The binder covers a patch of a STAS domain-containing protein from Micromonosporaceae where helices, strands and loops meet. Arginines and acidic residues lie there alongside small side chains and exposed backbone. The binder is an antibody Fv, and every binding effect described here is a structure prediction model's presumably reasonable guess, with neither structures nor outcomes measured.

Target sequence: MRTRDDGTIVLQPHGEVGLDAAVELRQTLVHLVRRVRPCRLVVDLAEVTSLDDINAGTLVAIVPVADEHGVAVFLDNSPAGVADLLCACGVPQQRLRPLPA

Starting design: VH: DVQLQESGPSLVKPSQTLSLTCSVTGDSITRDYWSWIRKFPGNRLEYMGYVDGDGDTNYNPSLKSRISITRDTSKNQYYLDLNSVTTEDTATYYCANLNRNYWGQGTLVTVSA VL: DIVLTQSPATLSVTPGNSVSLSCRASQSVNNNLHWYQQKSHESPRLLIKYASRSVSGIPSRFSGSGSGTDFTLSINSVETEDFGMYFCQQGQYLPWTFGGGTKLEIK

A model of the two together, with the target as the first chain:
């Protein structure tokens, strides 16, 4: 986890994000959204190779919670298979930002 | 209390650029995303596009290269430019933040020779 | 683009009766479907968010149901202040789209 100069918080998971990461991911996201409340929270998915259904569900669920708390959540740099999964599970398309060219 | 207020000309000639300002008080346009929406005669609503907290934009493909949405964070304002207007662009234009349920009061822009 | 088809286009009702307004999406929008009321010369007023979630300050006689492609706004015991236009709006896919509207009018 890191903080940019503009106050944006960036989480960068990598590799296979499976059941062993599920509790930590959920607790971290809930804490950031409900307590820390940065203007922007970026989950950088550039190094994620797979994302199981539980962790995908966590990312889906955090978006409306963040909206209620004034936190703009972005899911950045998603590999196409991960992006398709997240959108199909209900992540609004405007929250999914592709890798820069 | 958050307020959004549209301003700009109420009459624009065909082929000109329609330019509107949304002035935001009570919240920062560096948060979330900020939209332009228009309502045509006959009650049809069209989502035009947004600028997000990072300054990135997304536009309705139906407006293609005619639309530009920009912002000035120091004034807490964001802007609509719609190029090459025709009489079919006559509508009431709203600035809005749908995520936070903020709406301006709307401004009627008529495109007429 | 996701097409939202609202029916009926006009609904005439006597105050005190209950009504249901339909919104059908051309493909699934999950639960990302919202209902607005708009009276003459006013801005849209959000009634229901995410298909069925209540909005602070909105009378409890307004409720929503549905998911995927078929959505319903219900108004129990319509009051005279409820007459006007009703729109559904989807926020799942860009561009976001609105339905064509249902006009609720006094019978």

Numbering runs sequentially along each chain and follows no antibody scheme. Binder residues are marked heavy or light, and unmarked residues belong to the target. Each mutant is built on and compared with the incumbent, the best design so far, which is initially the starting design.

## Light Y93G

Light Y93, in CDR-L3, rests against the target's C87. The binding outlook for light Y93G is likely negative, and the swap is dropped. The model cannot place this mutant with confidence. Glycine removes the ring and loosens the backbone, either of which could unsettle the loop.

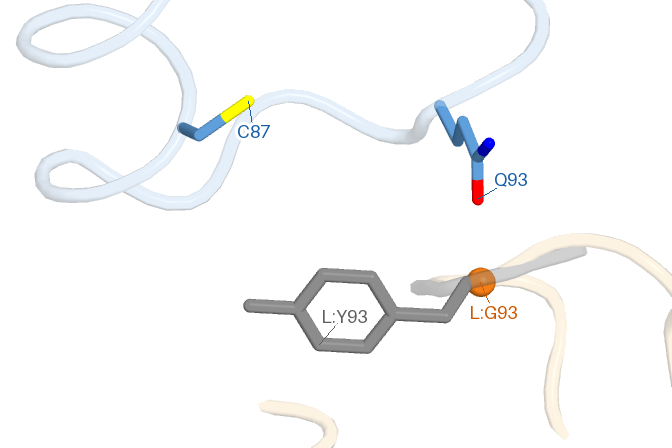
Light Y93G near target C87 and Q93, with the old side chain in gray, the new one in orange and target residues in blue. Throughout, dashed lines are the polar contacts of just the one model drawn; the text follows the consensus of the predictions, so the two can differ.

## Light Y93H

The same tyrosine against C87 becomes histidine. Binding is evaluated for light Y93H, which is predicted to hurt it badly, so the incumbent stays. No reliable pose emerges. In this background, a smaller, more polar ring apparently cannot stand in for tyrosine.

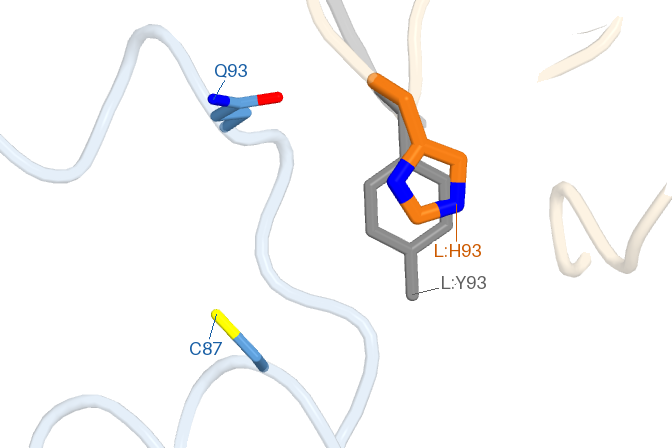
Light Y93H near target C87 and Q93.

## Heavy G53A/N99F/R100P and light L94I

Heavy G53 hydrogen-bonds to R40 through its backbone. In CDR-H3, heavy N99 hydrogen-bonds to D67 and heavy R100 grazes D67 and G70. Light L94 lies against Q93 and Q94, with a backbone bond to Q93. In this model, the swaps appear to leave the binder far worse at binding, and they are discarded. The pose is uncertain. Phenylalanine cannot bond to D67 as asparagine does, and proline may distort CDR-H3, but no single swap can be blamed.

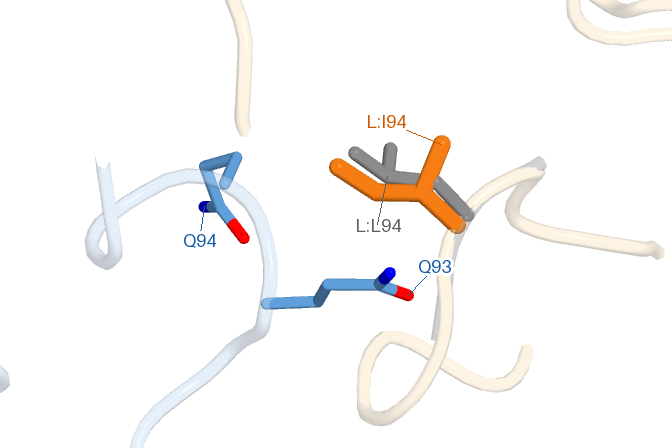
Light L94I laid onto the incumbent's pose, near target Q93 and Q94.

## Heavy T30F

Heavy T30, in CDR-H1, bonds to R40 through its backbone. The outlook for heavy T30F is likely very negative, and threonine stays. The mutant has no dependable pose. Phenylalanine could in principle make the same backbone bond, so its bulk or an effect on loop shape may be responsible.

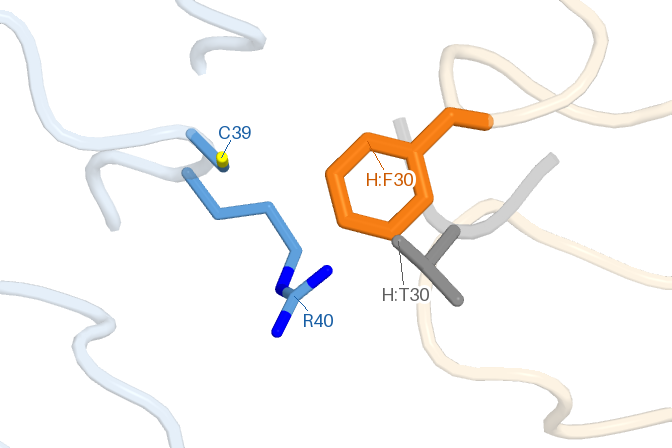
Heavy T30F near target C39 and R40.

## Light L94T

Light L94 touches Q93 and Q94 and makes a backbone bond to Q93. Evaluated for binding, light L94T is predicted neither to help nor to hurt, and leucine is retained. Threonine keeps the backbone bond and adds a hydrogen bond to Q93, while heavy Y33 bonds to R95 and light Y93 meets Q93. These gains may simply offset leucine's lost packing.

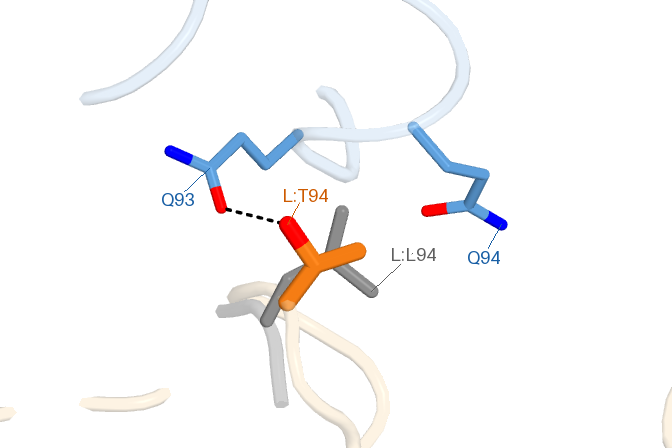
Light L94T near target Q93 and Q94.

## Heavy R31F and light N30H/Q92L/Y93H

Heavy R31 touches C39, and light N30 skims the stretch from C87 to G90. Light Q92 lies against G90, bonds to the backbone of C87 and V91, and pairs backbone to backbone with Q93. Light Y93 rests on C87. In this model, the combination appears to leave the binder better at binding, and it becomes the incumbent.

Heavy F31 spreads across D6, C39 and R40. Light H30 and light L92 both meet G90, the backbone pairing survives, and light H93 just reaches Q93. Elsewhere, heavy R100 settles against G70 and light Y50 against P64. Heavy D32 loses its R95 salt bridge, but it and heavy D54 escape nearby like charges. Broader packing may explain the gain, though credit belongs to the set. Light Y93H, predicted to be very harmful alone, is tolerated in this company.

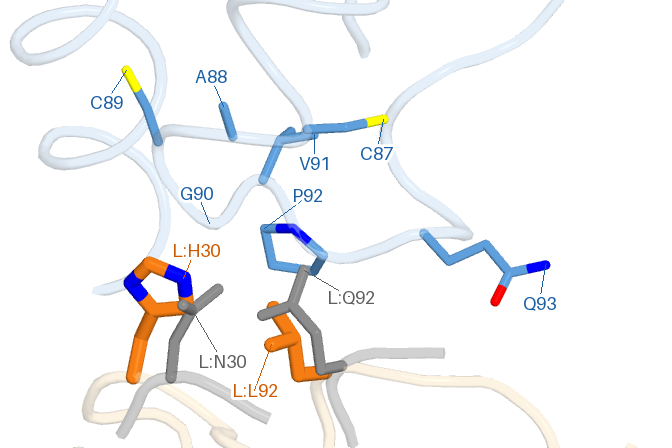
Light Q92L/N30H beside the target stretch from C87 to Q93.

## Heavy D52N/D54V and light H30F/Y50R

In CDR-H2, heavy D52 grazes R97 and heavy D54 forms salt bridges with R40 and R97. Light H30 touches G90, while light Y50 sits against P64 and bonds to D67. The binding outlook for these swaps is likely strongly negative, and none is kept. The model finds no convincing pose. Removing acids that face target arginines is a plausible cause, but the light swaps may contribute.

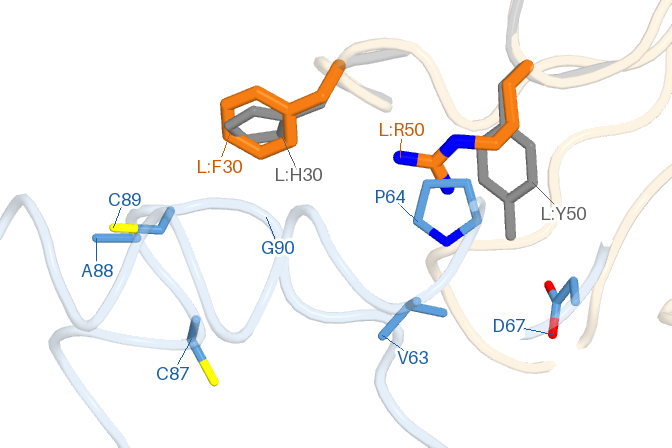
Light H30F/Y50R laid onto the incumbent's pose, near target P64, D67 and C87 to G90.

## Heavy Y33D

Heavy Y33, in CDR-H1, contacts F74, Q94 and R95 and bonds to the Q94 backbone. Binding is evaluated for heavy Y33D, which is predicted to hurt it severely, so the incumbent stands. No trustworthy pose results. Although R95 is close, another charge next to heavy D32 and near the nonpolar F74 may be costly to bury.

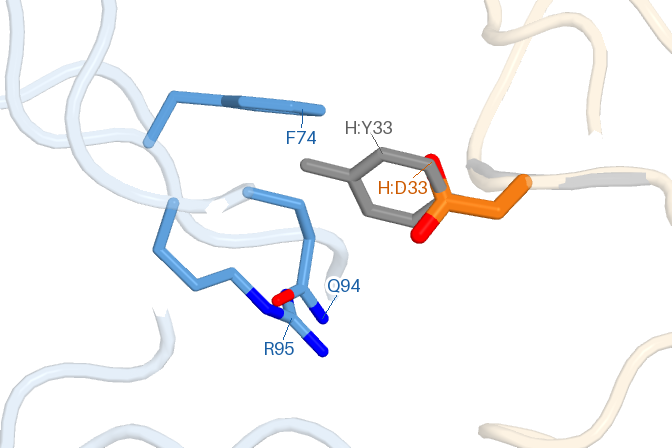
Heavy Y33D laid onto the incumbent's pose, near target F74, Q94 and R95.

## Light L92K

Light L92 lies against G90 and pairs its backbone with that of Q93. In this model, light L92K appears to leave the binder worse at binding, and leucine stays. Lysine preserves both contacts, touches V91 and bonds to its backbone. The extra contacts probably fail to repay the cost of taking a charged group out of water.

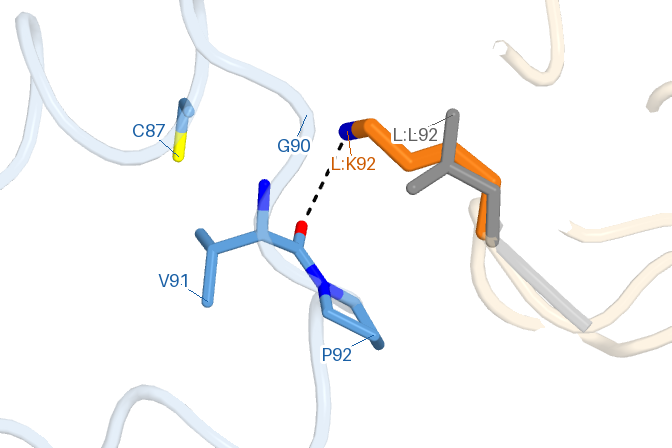
Light L92K near target C87, G90, V91 and P92.

## Heavy Y33A

The tyrosine that contacts F74, Q94 and R95 now becomes alanine. The binding outlook for heavy Y33A is likely very positive, and this mutant takes over as incumbent. Alanine only brushes Q94, but neighbouring heavy D32 regains its R95 salt bridge and bonds to Q94, despite again approaching the like-charged D67. The ring may have been obstructing a closer fit. Set against the aspartate result, this suggests a position that suits something small and uncharged.

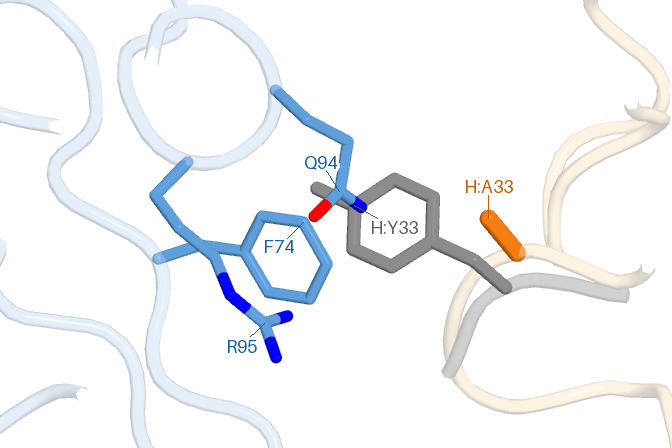
Heavy Y33A near target F74, Q94 and R95.

## Heavy F31R/D32N and light H30N/L92Q

Heavy F31 covers C39 and R40. Heavy D32 touches A72, bonds to Q94 and pairs with R95, close to D67. Light H30 meets C89 and G90, and light L92 meets G90 and the Q93 backbone. Evaluated together, the swaps are predicted to hurt binding greatly and are discarded. The pose is unreliable. Three swaps restore starting residues and the fourth removes the charge facing R95, so several losses may add up.

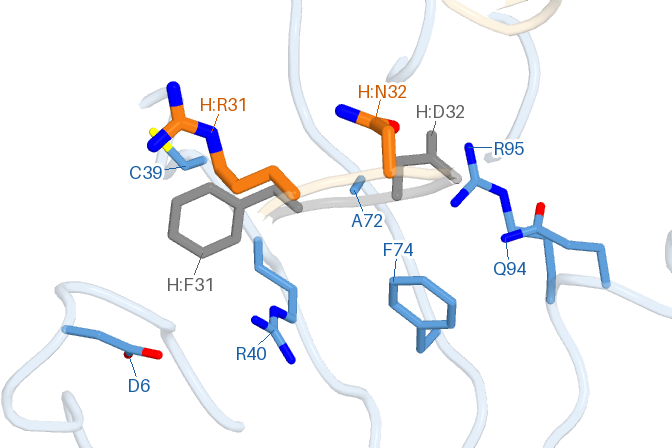
Heavy D32N/F31R laid onto the incumbent's pose, near target C39, R40, A72, Q94 and R95.

## Heavy D54E/R100E and light Y50F/G91W

Heavy D54 pairs with R97, and heavy R100 lies against G70 and bonds to its backbone. Light Y50 touches P64, and light G91 is just within reach of P92. In this model, these swaps appear to leave the binder much worse at binding, and the incumbent stays. The model cannot settle on a pose. A charge reversal near D67 and a tryptophan in glycine's space are both suspects, though neither is isolated.

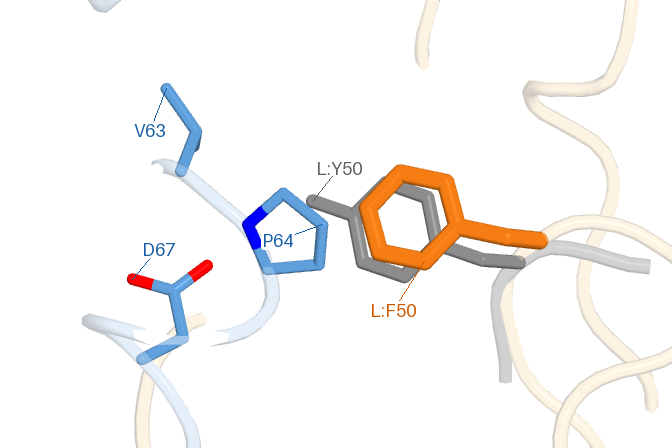
Light Y50F laid onto the incumbent's pose, near target V63, P64 and D67.

## Heavy R100V

Heavy R100 rests against G70 and hydrogen-bonds to its backbone. The outlook for heavy R100V is likely very negative, and arginine is kept. The mutant cannot be placed reliably. Valine is short and has no side-chain donor, so it presumably cannot reach and bond to this target loop.

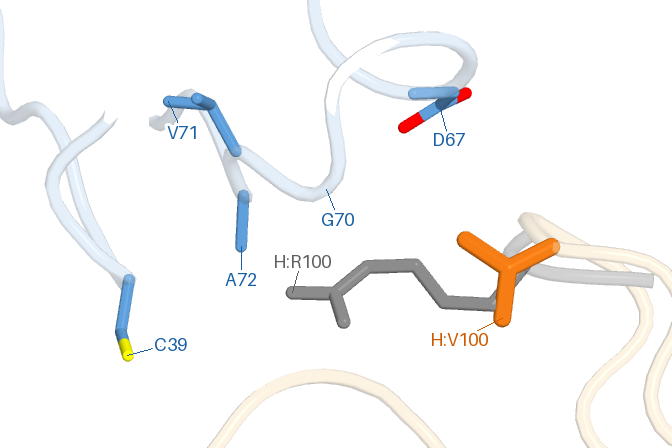
Heavy R100V laid onto the incumbent's pose, near target C39, D67 and G70 to A72.

## Heavy D56N

Heavy D56, in CDR-H2, has no lasting target contact in the incumbent. Binding is evaluated for heavy D56N, which is predicted to help, making this the new incumbent. Asparagine only grazes R97, but heavy D52 gains a salt bridge to it. Heavy F31 reaches D6 and heavy A33 settles against Q94, while the bonds from heavy T30 to R40 and heavy D32 to Q94 disappear. Removing a spare charge from this acidic loop may let the remaining aspartates engage better.

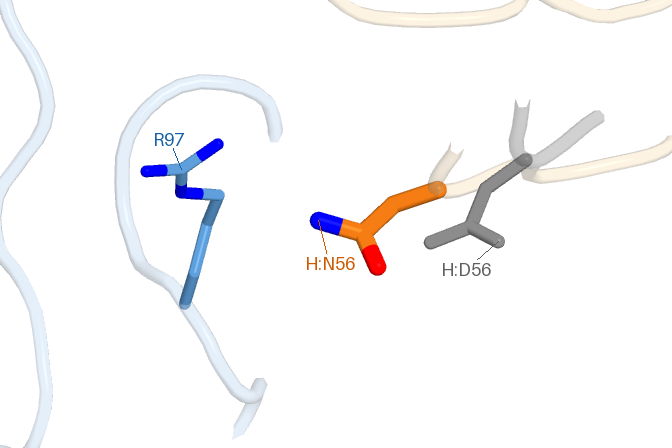
Heavy D56N near target R97.

## Heavy F31Q/Y50R/D54T and light Y50W

Heavy F31 covers D6, C39 and R40, heavy Y50 touches Q94, and heavy D54 bridges R40 and R97. Light Y50 sits against P64. In this model, the set appears to leave the binder far worse at binding, and it is dropped. No credible pose is found. Losing an acid and adding an arginine near a basic surface could be responsible, as could the changes to the aromatic rings.

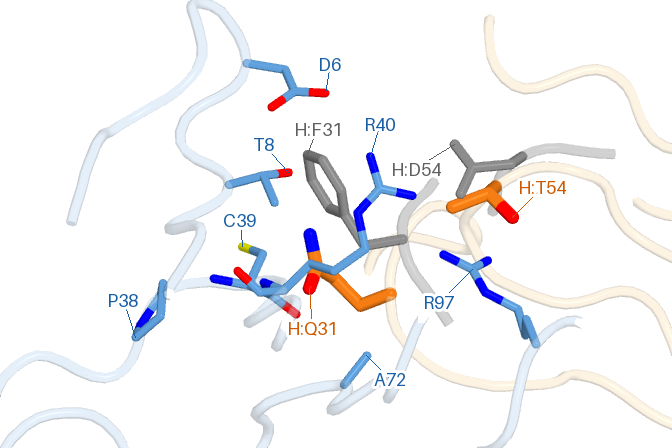
Heavy F31Q/D54T laid onto the incumbent's pose, near target D6, C39, R40 and R97.

## Light L92Q

Light L92, against G90 and backbone-paired with Q93, returns to its starting identity. The binding outlook for light L92Q is likely negative, so leucine stays. Glutamine keeps the pairing and bonds to the backbone of G90 and V91, and polar contacts appear elsewhere with C39, D67 and E68. However, heavy A33 loses its packing with Q94, heavy N99 its packing with D67, and light H30 its bond to A88. As with lysine, added hydrogen bonds seem a poor substitute for leucine's nonpolar fit.

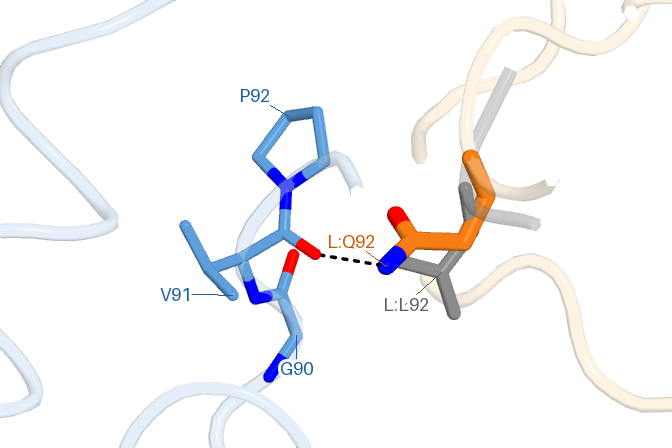
Light L92Q near target G90, V91 and P92.

## Light R53K

Light R53, in CDR-L2, makes only glancing contact with P64 and E68. Evaluated for binding, light R53K is predicted to make no real difference, and the incumbent is unchanged. Lysine holds no persistent contact. The swap conserves charge at the rim of the interface, where little seems to be at stake.

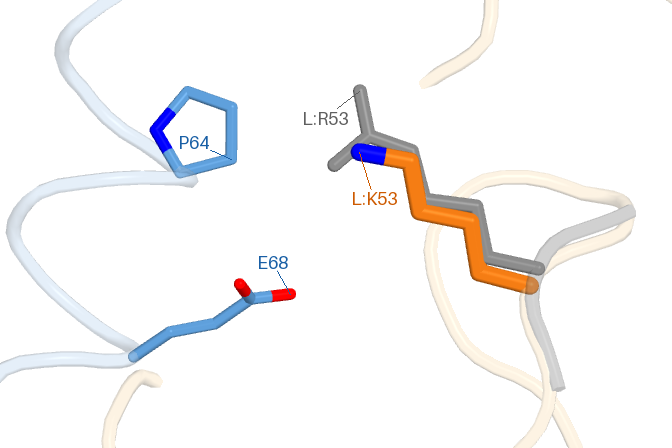
Light R53K near target P64 and E68.

## Heavy F31R

Heavy F31, spanning D6, C39 and R40, reverts to arginine. In this model, heavy F31R appears to leave the binder much worse at binding, and phenylalanine stays. Arginine keeps C39 and bonds to the G70 backbone, but gives up D6 and R40. Heavy R100 shifts its backbone-directed bond from G70 to D67, and heavy T30 regains its bond to R40. Heavy A33 and heavy N99 lose their packing. The ring probably suits this patch because it covers it without setting a positive charge beside R40.

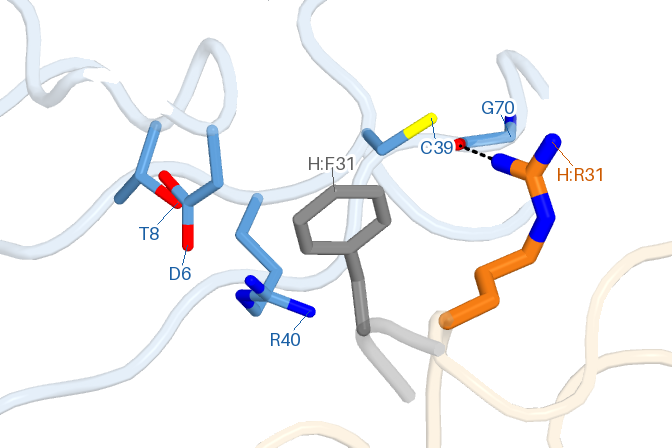
Heavy F31R near target D6, T8, C39, R40 and G70.

## What the predictions favor

The best design carries heavy R31F/Y33A/D56N and light N30H/Q92L/Y93H. It is predicted to bind far better than the starting design, with a confidently modelled interface.

Final design: VH: DVQLQESGPSLVKPSQTLSLTCSVTGDSITFDAWSWIRKFPGNRLEYMGYVDGDGNTNYNPSLKSRISITRDTSKNQYYLDLNSVTTEDTATYYCANLNRNYWGQGTLVTVSA VL: DIVLTQSPATLSVTPGNSVSLSCRASQSVHNNLHWYQQKSHESPRLLIKYASRSVSGIPSRFSGSGSGTDFTLSINSVETEDFGMYFCQQGLHLPWTFGGGTKLEIK

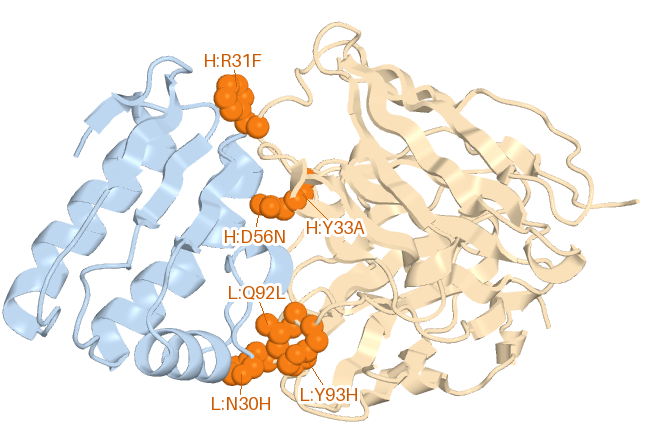
The final complex, with the target in pale blue, the binder in pale orange and side chains that differ from the start as orange spheres.

Single swaps give the clearest guidance. The predictions favor an aromatic ring at heavy 31 over C39 and R40, a small uncharged residue at heavy 33 beside Q94, and neutral asparagine at heavy 56. They also favor arginine at heavy 100 to reach G70, and nonpolar leucine at light 92 against G90.

In the modelled interface, heavy D32 pairs with R95, heavy D52 with R97, heavy D54 with R40 and R97, and light K49 with E68. Light 92 and light 94 hold Q93 through their backbones, with light H93 alongside. Heavy Y50, heavy N99 and light W96 surround Q94, light H30 lines A88 to G90, and light Y50 covers P64. The heavy-chain acids look worth keeping, although they are only ever changed in groups. Threonine at light 94 and lysine at light 53 appear tolerated.

The predictions argue against phenylalanine at heavy 30, arginine at heavy 31, tyrosine or aspartate at heavy 33, valine at heavy 100, and lysine or glutamine at light 92. Light 93 depends on its context, and replacing its tyrosine alone is disfavored in the starting design. Overall, this target appears to reward a close fit and well-placed charges more than additional hydrogen bonds.